# Mutating an antibody Fv against a bacterial Hint domain

The target, a bacterial Hedgehog/Intein (Hint) domain-containing protein: MPDPITHYTPDSSSPAGDFFSVTPDDDTDLSIYCRALYIGTTGDLALISVGGTTVTFRNVAAGSILPVRASRVLDTGTTATDIVALW

The starting antibody Fv: VH: QVHLVQSGAEVKKPGASVKVSCKASGYTSTNYLMHWVRQAPGQRLEWMGWILSDSGATRYSQKFQDRVTITRDTSASTAYMELSSLRSEDTAVYYCALIRLQMTPDDHPIWGQGTMVTVSS VL: DIVMTQSPDSLAVSLGERATINCKSSQNLDEYELSRRFLAWYQQKPGQPPKLLFYWADKRASGVPDRFSGSGSGTDFTLTISSLQAEDVAVYYCHQLVSLPWTFGGGTKVEIK

Backbone model:
């Protein structure tokens, strides 16, 4: 199985440098594709997928890691906080 | 408007170190990568590494990993690249480039003006 | 490391004629199974930093003239200038963003014949 078919290069020292905080924003895209989103608080999570589809995950539990590839985390429809893109 | 202003040209002897600064003005977020790329005269661009401004986490090209250190001072909105044990082949223009981690379609990487580092005996 | 090979190394084209620049990567640059290609094109003039022309192979950066077009997928990519203008004299680089270290092509110098 090919390891990163995204631009992420697997590296045993990478996890500390391979994520960033995401502020929900209706107008901005993630510039670097992620492999997952970490969700720090319970709530709804509204996303646009890399395929352009808008989806709302309801009642996502705090501490969840969603293995999703989103192009945007929307402010409208998102009540969860402490969102981190893992890439 | 976001501008990257780099420190001025440097002339160094072999074996010395150089530290180039890159100040981001007009941008208050720490949600970006700062990349360092160099270009020797007449040669292709060569990626050296990056730093996540918020966390300070770094990744280095294996070619430079034992000689390069990238740091930042978030209160000064400034990133630094230090290259040690300089050799004549390190003579190049060194660029910083800022990539926002959340961007509109009209955003693009922002490049500094370049810093010429000349290594000669 | 992904090796990026550009051809030709230099290209002389008459004003108003078509310039075609090729870029080949040692690995597939397509995003996983979908429509993204992690290849960028840069224009660089003497004494200046690089200027982004295209990202994702064919997506035009803001302010880039319509005479420029990007295309390709997999390992083979093309930058085309449909009608060369004097201000297009520059070195053009392809650049992969699939894996670290991010690498650039060797460049193609475009000149007026």
């Amino acid at each position: 199985m090919p390891d990163p078919i995204t631009h992420y290069t697997p590296d045993s020292s990478s996890p500390a440098g391979d994520f960033f905080s995401v502020t929900p924003d209706d107008d901005t895209d993630l510039s670097i594709y992620c492999r997952a989103l970490y969700i720090g608080t319970t709530g709804d999570l509204a996303l646009i997928s890399v395929g352009g589809t808008t989806v709302t995950f309801r009642n996502v539990a705090a501490g969840s890691i969603l293995p999703v590839r989103a192009s945007r985390v929307l402010d409208t429809g998102t009540t969860a906080t402490d969102i981190v893109a893992l890439w | 408007q976001v501008h990257l202003v780099q420190s001025g040209a440097e002339v160094k002897k072999p074996g010395a170190s150089v530290k180039v600064s890159c100040k981001a003005s007009g941008y208050t977020s720490t949600n970006y990568l700062m990349h360092w790329v160099r270009q020797a005269p007449g040669q292709r661009l060569e990626w050296m590494g990056w730093i996540l401004s918020d966390s300070g986490a770094t990744r280095y090209s294996q070619k430079f990993q034992d000689r390069v250190t990238i740091t930042r001072d978030t209160s000064a909105s400034t990133a630094y690249m230090e290259l040690s044990s300089l050799r004549s082949e390190d003579t190049a223009v060194y660029y910083c480039a800022l990539i926002r981690l959340q961007m509109t379609p009209d955003d693009h990487p922002i490049w500094g003006q370049g810093t010429m580092v000349t290594v000669s005996s | 490391d992904i090796v990026m090979t550009q051809s030709p190394d230099s290209l002389a084209v008459s004003l108003g004629e078509r310039a075609t620049i090729n870029c080949k990567s040692s690995q597939n640059l397509d995003e996983y199974e979908l429509s993204r290609r992690f290849l960028a094109w840069y224009q660089q003039k003497p004494g200046q930093p690089p200027k982004l022309l295209f990202y994702w192979a064919d997506k035009r950066a803001s302010g880039v003239p319509d005479r420029f077009s990007g295309s390709g997928s997999g390992t083979d990519f093309t930058l085309t200038i449909s009608s060369l203008q004097a201000e297009d004299v520059a070195v053009y680089y392809c650049h992969q963003l699939v894996s670290l270290p991010w690498t650039f092509g060797g460049g193609t110098k475009v000149e007026i014949k």

At the starting site, the heavy-chain CDR-H3 loop lay along target residues 28–32 and reached Phe20, Val22 and Thr23. CDR-H2 met target Gly17, Asp18 and Trp87, while light-chain CDR-L1 gathered around target Tyr33. Numbering runs sequentially along each chain, without an antibody numbering scheme. All structures and binding outcomes here were computed, and none was measured.

1. There was reason to expect that heavy-chain Leu101Asp with light-chain Arg36Lys would make binding much weaker than in the starting design. Leu101 had packed against target Phe20 and Ile32, and Arg36 had hydrogen-bonded to target Tyr33. No reliable pose emerged, perhaps because a charge suited that nonpolar patch poorly.

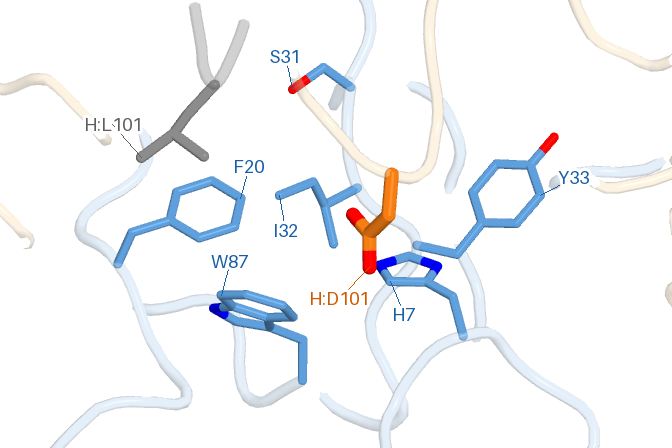
Heavy-chain Leu101Asp overlaid on the earlier pose near target Phe20 and Ile32, with the old side chain gray, the new orange and target residues blue. Dashes in these pictures mark polar contacts in a single prediction; the text follows the consensus of the predictions, so the two can differ.

2. Heavy-chain Ile99Ser with light-chain Leu100Asn: a worse predicted binder. Ile99 had only grazed target Ser31, and Leu100 had no consistent contact. The variant could not be placed reliably, which those contacts did not explain.

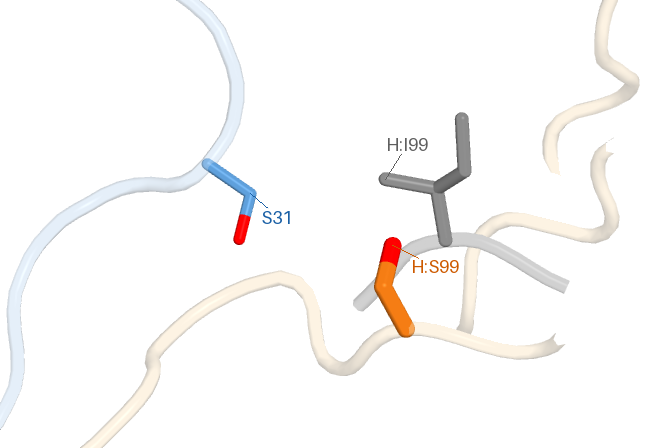
Heavy-chain Ile99Ser near target Ser31.

3. For predicted binding, heavy-chain Trp50Leu, Arg100Asn and Thr104Tyr with light-chain Glu31Trp were very harmful. Trp50 had rested on target Trp87, Arg100 had a backbone hydrogen bond to target Ser31, and Glu31 had met target Tyr33. With the pose uncertain, no single mutation could be blamed.

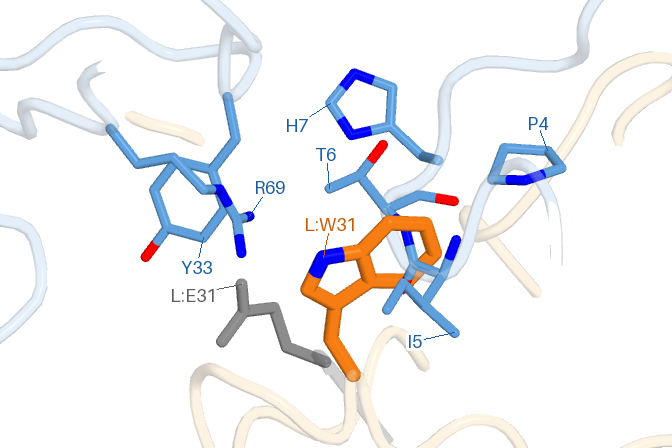
Light-chain Glu31Trp overlaid on the earlier pose near target His7, Tyr33 and Arg69.

4. With light-chain Glu33Tyr and Ser35Ile engineered in, the target was expected to find the Fv a tighter partner. Neither position had held a steady contact. In a shifted pose, the tyrosine packed on target Arg69 and made a backbone hydrogen bond to it, while the isoleucine met target Ile32. The added packing plausibly helped, and this became the running best.

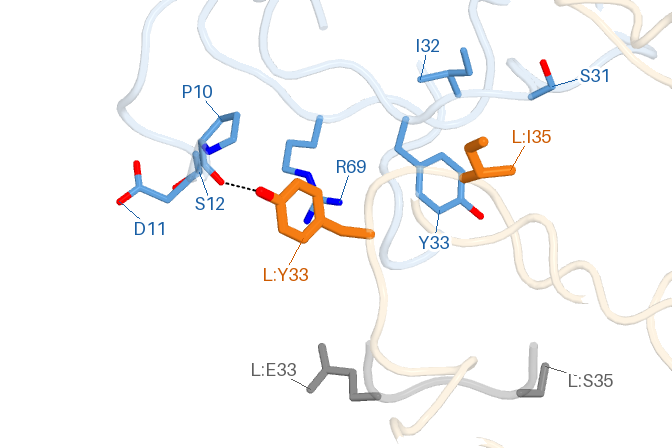
Light-chain Glu33Tyr and Ser35Ile near target Ile32 and Arg69, with the old binder overlaid on the new pose.

5. In our computational screen, heavy-chain Leu33Met and Met103Asn with light-chain Tyr33Gly were predicted to weaken binding. Met33 gained packing on target Ile32 and Trp87, and Asn103 traded packing on target Ser31 for a hydrogen bond. But the glycine lost target Arg69, and heavy-chain Gln102 lost its bond to target Thr28. The losses apparently outweighed the gains.

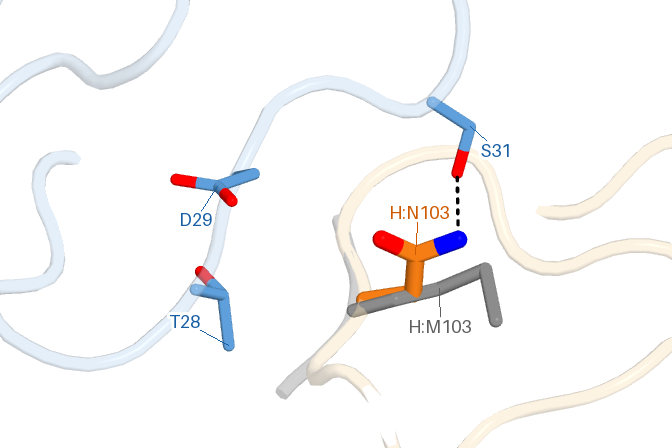
Heavy-chain Met103Asn near target Asp29 and Ser31.

6. There was reason to expect that heavy-chain Leu101Ile and Met103Trp with light-chain Tyr33Glu would make binding weaker. Ile101 preserved the leucine's contacts, and Trp103 added packing on target Asp29. However, the pose moved, Glu33 kept only the backbone bond to target Arg69, and heavy-chain Gln102 left target Val22, any of which might have mattered.

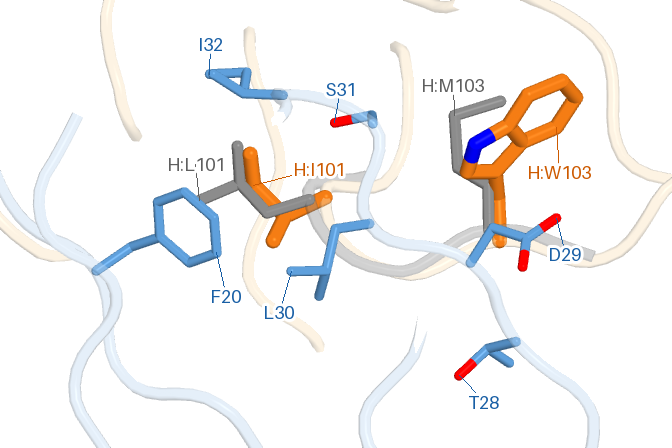
Heavy-chain Leu101Ile and Met103Trp near target Phe20, Asp29 and Ile32.

7. Light-chain Tyr33Asn with Leu34Gln: essentially no change in predicted binding. The pose shifted, Asn33 merely brushed target Arg69, and Gln34 gave up the leucine's backbone bond to target Tyr33 and its packing on target Trp87. The contacts did not explain this tolerance. The running best stood.

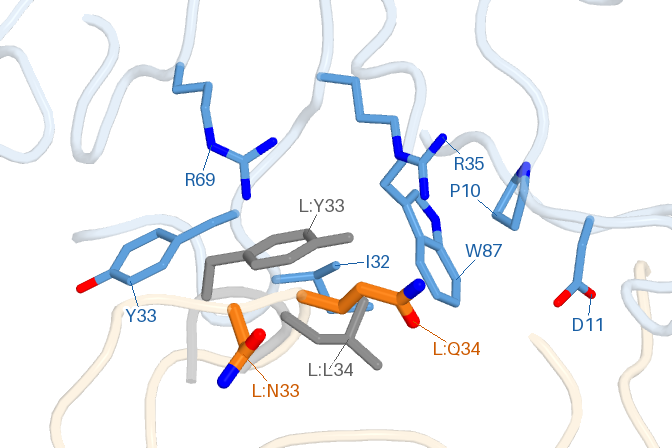
Light-chain Tyr33Asn and Leu34Gln near target Tyr33, Arg69 and Trp87.

8. For predicted binding, heavy-chain Ile99Arg and Met103Lys with light-chain Tyr33Gly and Leu34Tyr were very harmful. No dependable pose remained. Two positive charges had replaced nonpolar side chains beside target Ser31, possibly unsettling CDR-H3, but the residues touching target Arg69 and Trp87 had changed too.

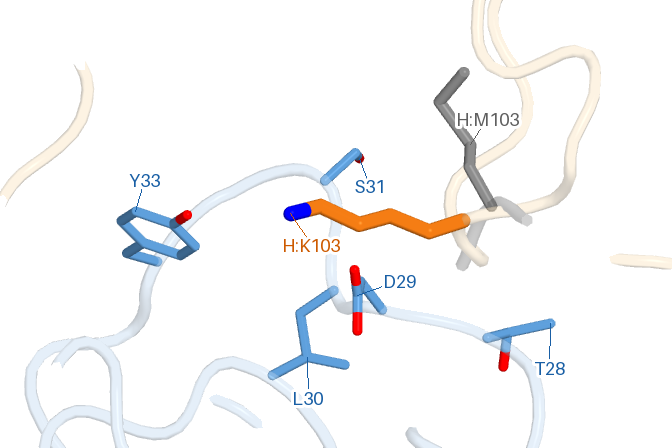
Heavy-chain Met103Lys overlaid on the earlier pose near target Asp29 and Ser31.

9. With heavy-chain Ala57Ser and Thr104Pro and light-chain Tyr32Asn and Arg37Phe, the target was expected to find the Fv a tighter partner. Pro104 packed on target Thr28, which the threonine had only skimmed, and proline may have stiffened the loop. Ser57 edged toward target Asp18 and Asn32 toward target Asp11, while Phe37 had no steady contact. Light-chain Trp56 gained packing on target Tyr33, although CDR-H3 lost some contacts with Ser31 and Thr28. All four mutations entered the running best.

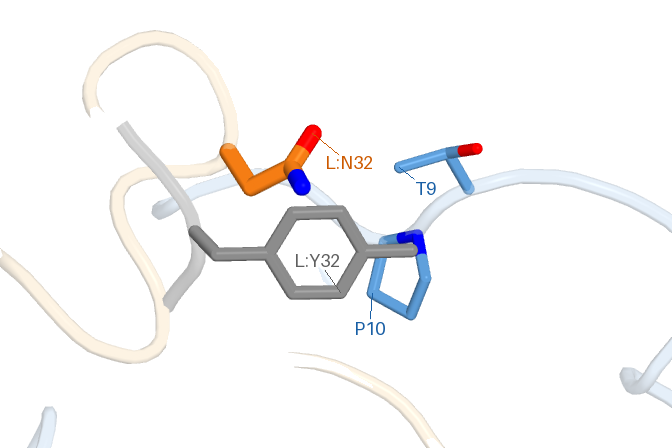
Light-chain Tyr32Asn near target Thr9 and Pro10, with the old binder overlaid on the new pose.

10. In our computational screen, heavy-chain Asn31Leu, Leu33Phe and Gln102Asp were predicted to weaken binding greatly, leaving no trustworthy pose. Asn31 and Gln102 had hydrogen-bonded to the target backbone at Ser21 and Thr23, respectively. Leucine's side chain cannot make such a bond, and aspartate is shorter than glutamine and normally cannot donate one, which may explain the drop.

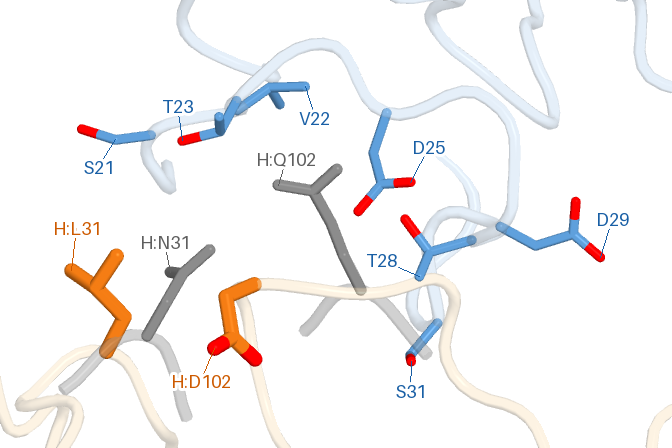
Heavy-chain Gln102Asp and Asn31Leu overlaid on the earlier pose near target Ser21 and Thr23.

11. There was reason to expect that heavy-chain Arg100His with light-chain Leu34Phe would make binding weaker. His100 kept the backbone bond to target Ser31. Phe34 bonded to the backbone of target Tyr33 and packed on target Trp87, where the leucine had been only marginally engaged. These contacts offered no explanation for the decline.

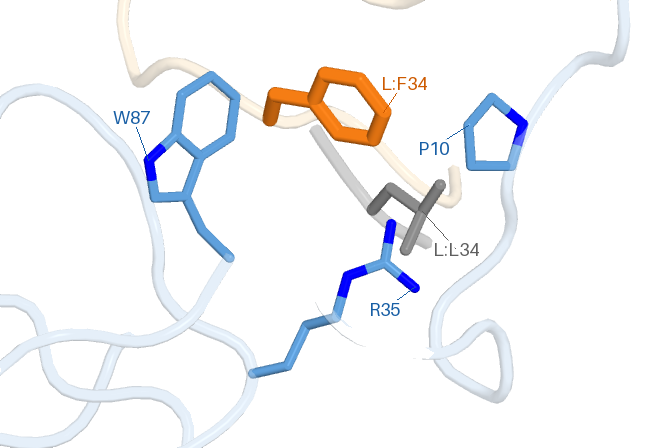
Light-chain Leu34Phe near target Arg35 and Trp87, with the old binder overlaid on the new pose.

12. Heavy-chain Leu101Met with light-chain Tyr33Leu and Ile35Met: a better predicted binder. Met101 retained the packing on target Phe20 and Ile32. The two light-chain positions had by now become peripheral, but Leu33 restored the backbone bond to target Arg69 and Met35 reached target Ile32. Heavy-chain Pro105 also settled on target Asp29. Flexible methionines may have fitted well around Ile32, and this became the running best.

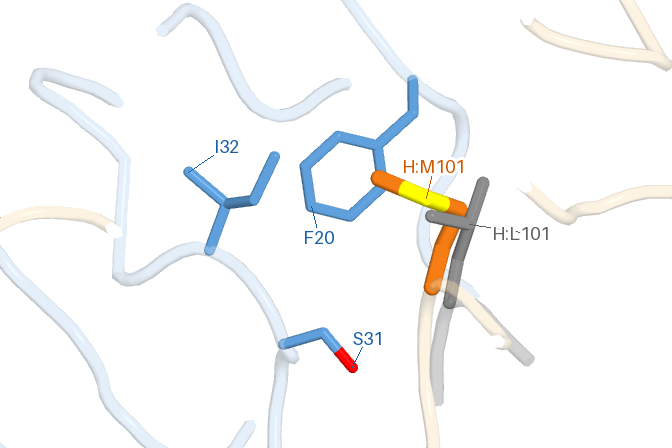
Heavy-chain Leu101Met near target Phe20, Ser31 and Ile32.

13. For predicted binding, light-chain Asn32Ser, Leu34Ala and Arg36Glu were harmful. Arg36 had formed a salt bridge with target Asp29, so the glutamate probably introduced repulsion. Ser32 also lost the asparagine's packing on target Asp11 and hydrogen bond to target Arg35, while Ala34 no longer packed on Arg35.

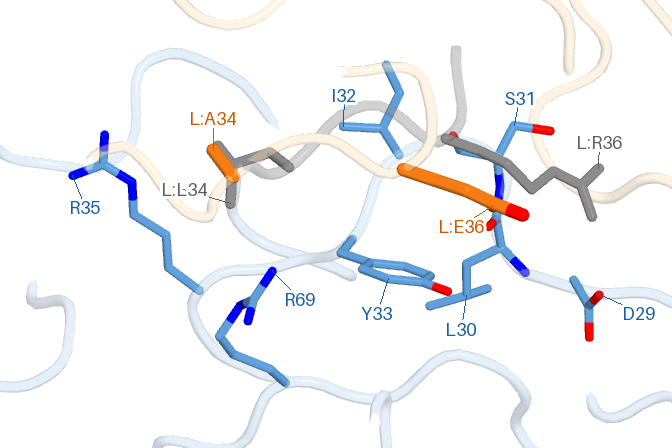
Light-chain Arg36Glu and Leu34Ala near target Asp29, Tyr33 and Arg35.

14. With heavy-chain Met101Ala and Pro104Thr and light-chain Asn32Asp, the target was expected to find the Fv a far looser partner. Ala101 still touched target Phe20 but missed Ile32, probably leaving that patch underfilled. Thr104 scarcely reached target Thr28, and Asp32 lost the bond to target Arg35. Contacts gained elsewhere did not compensate.

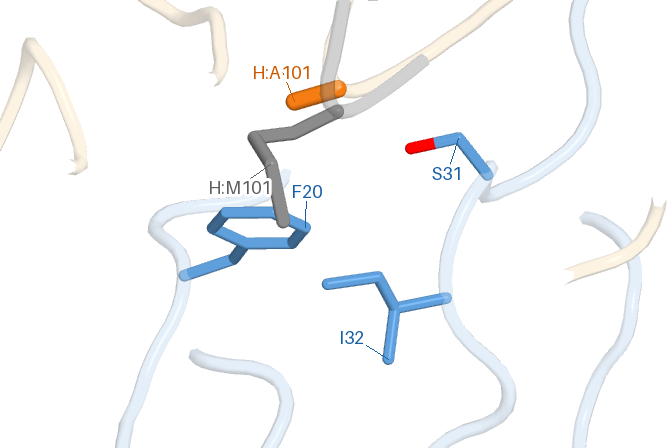
Heavy-chain Met101Ala near target Phe20, Ser31 and Ile32.

15. In our computational screen, heavy-chain Leu52Tyr with light-chain Glu31His and Met35Thr was predicted to weaken binding. Tyr52 packed on target Phe20 instead of Asp18, and heavy-chain Arg59 lost its bond to the backbone of target Gly17. His31 made no lasting contact, and the shorter Thr35 hardly met target Ile32, which may have added to the cost.

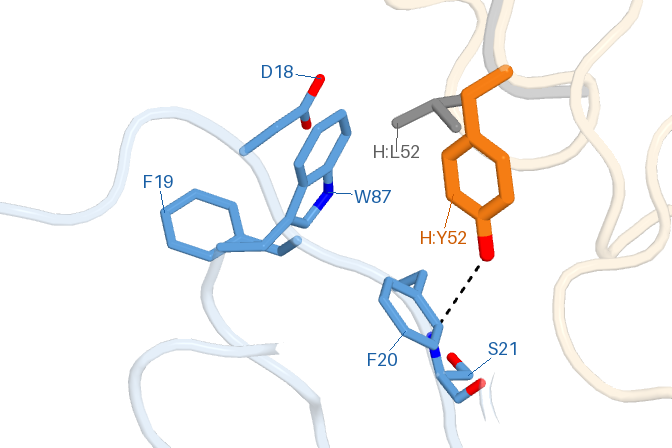
Heavy-chain Leu52Tyr near target Asp18 and Phe20.

16. There was reason to expect that heavy-chain Leu52Tyr, Ser57Ile and Met103Ala with light-chain Asn32Ile would make binding weaker. The pose shifted, Tyr52 again favored target Phe20, and Arg59 again lost target Gly17. Ala103 kept its backbone bond to target Asp29. The isoleucines could not reproduce the hydrogen bonds from Ser57 to target Asp18 and from Asn32 to target Arg35, a likely penalty.

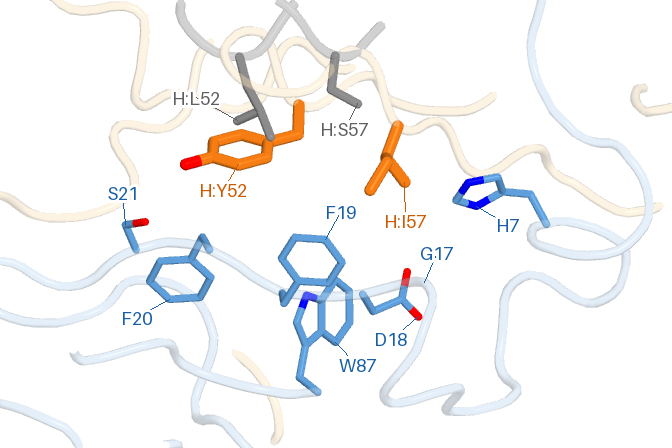
Heavy-chain Leu52Tyr and Ser57Ile near target Gly17, Asp18 and Phe20.

The overall best was variant 12, with a confidently modelled interface and far better predicted binding than the start. It carried heavy-chain Ala57Ser, Leu101Met and Thr104Pro, and light-chain Tyr32Asn, Glu33Leu, Ser35Met and Arg37Phe.

Its sequence: VH: QVHLVQSGAEVKKPGASVKVSCKASGYTSTNYLMHWVRQAPGQRLEWMGWILSDSGSTRYSQKFQDRVTITRDTSASTAYMELSSLRSEDTAVYYCALIRMQMPPDDHPIWGQGTMVTVSS VL: DIVMTQSPDSLAVSLGERATINCKSSQNLDENLLMRFFLAWYQQKPGQPPKLLFYWADKRASGVPDRFSGSGSGTDFTLTISSLQAEDVAVYYCHQLVSLPWTFGGGTKVEIK

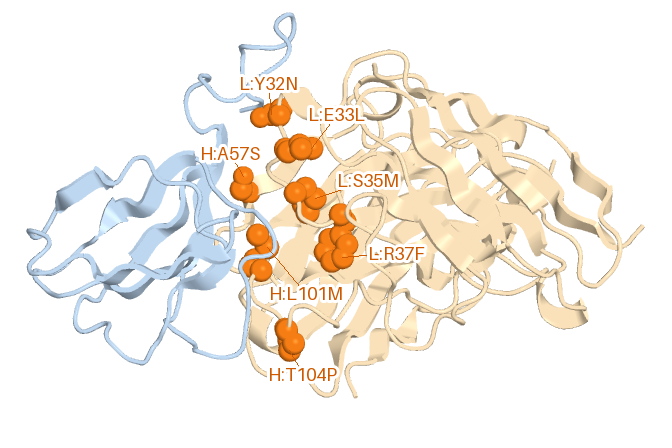
The final complex, with the target pale blue, the binder pale orange and side chains that differ from the start as orange spheres.

What did this target want? Mutations always came in groups, so individual preferences remained inferences. The predictions favored sizeable nonpolar side chains at heavy-chain 101 and light-chain 35, together covering target Phe20 and Ile32. Around them, they favored backbone hydrogen bonds to target Asp29, Ser31 and Tyr33, with heavy-chain Pro104 against Thr28 and Trp50 against Trp87.

At the polar edges, they favored positive partners for the target's aspartates: heavy-chain Arg59 for Asp18 and light-chain Arg36 for Asp29. They also favored neutral hydrogen-bonding side chains at heavy-chain Asn31, Ser57 and Gln102 and light-chain Asn32. They disfavored variants with aspartate or alanine at heavy-chain 101, polar or charged residues at heavy-chain 99, tyrosine at heavy-chain 52, or a negative charge facing target Asp29.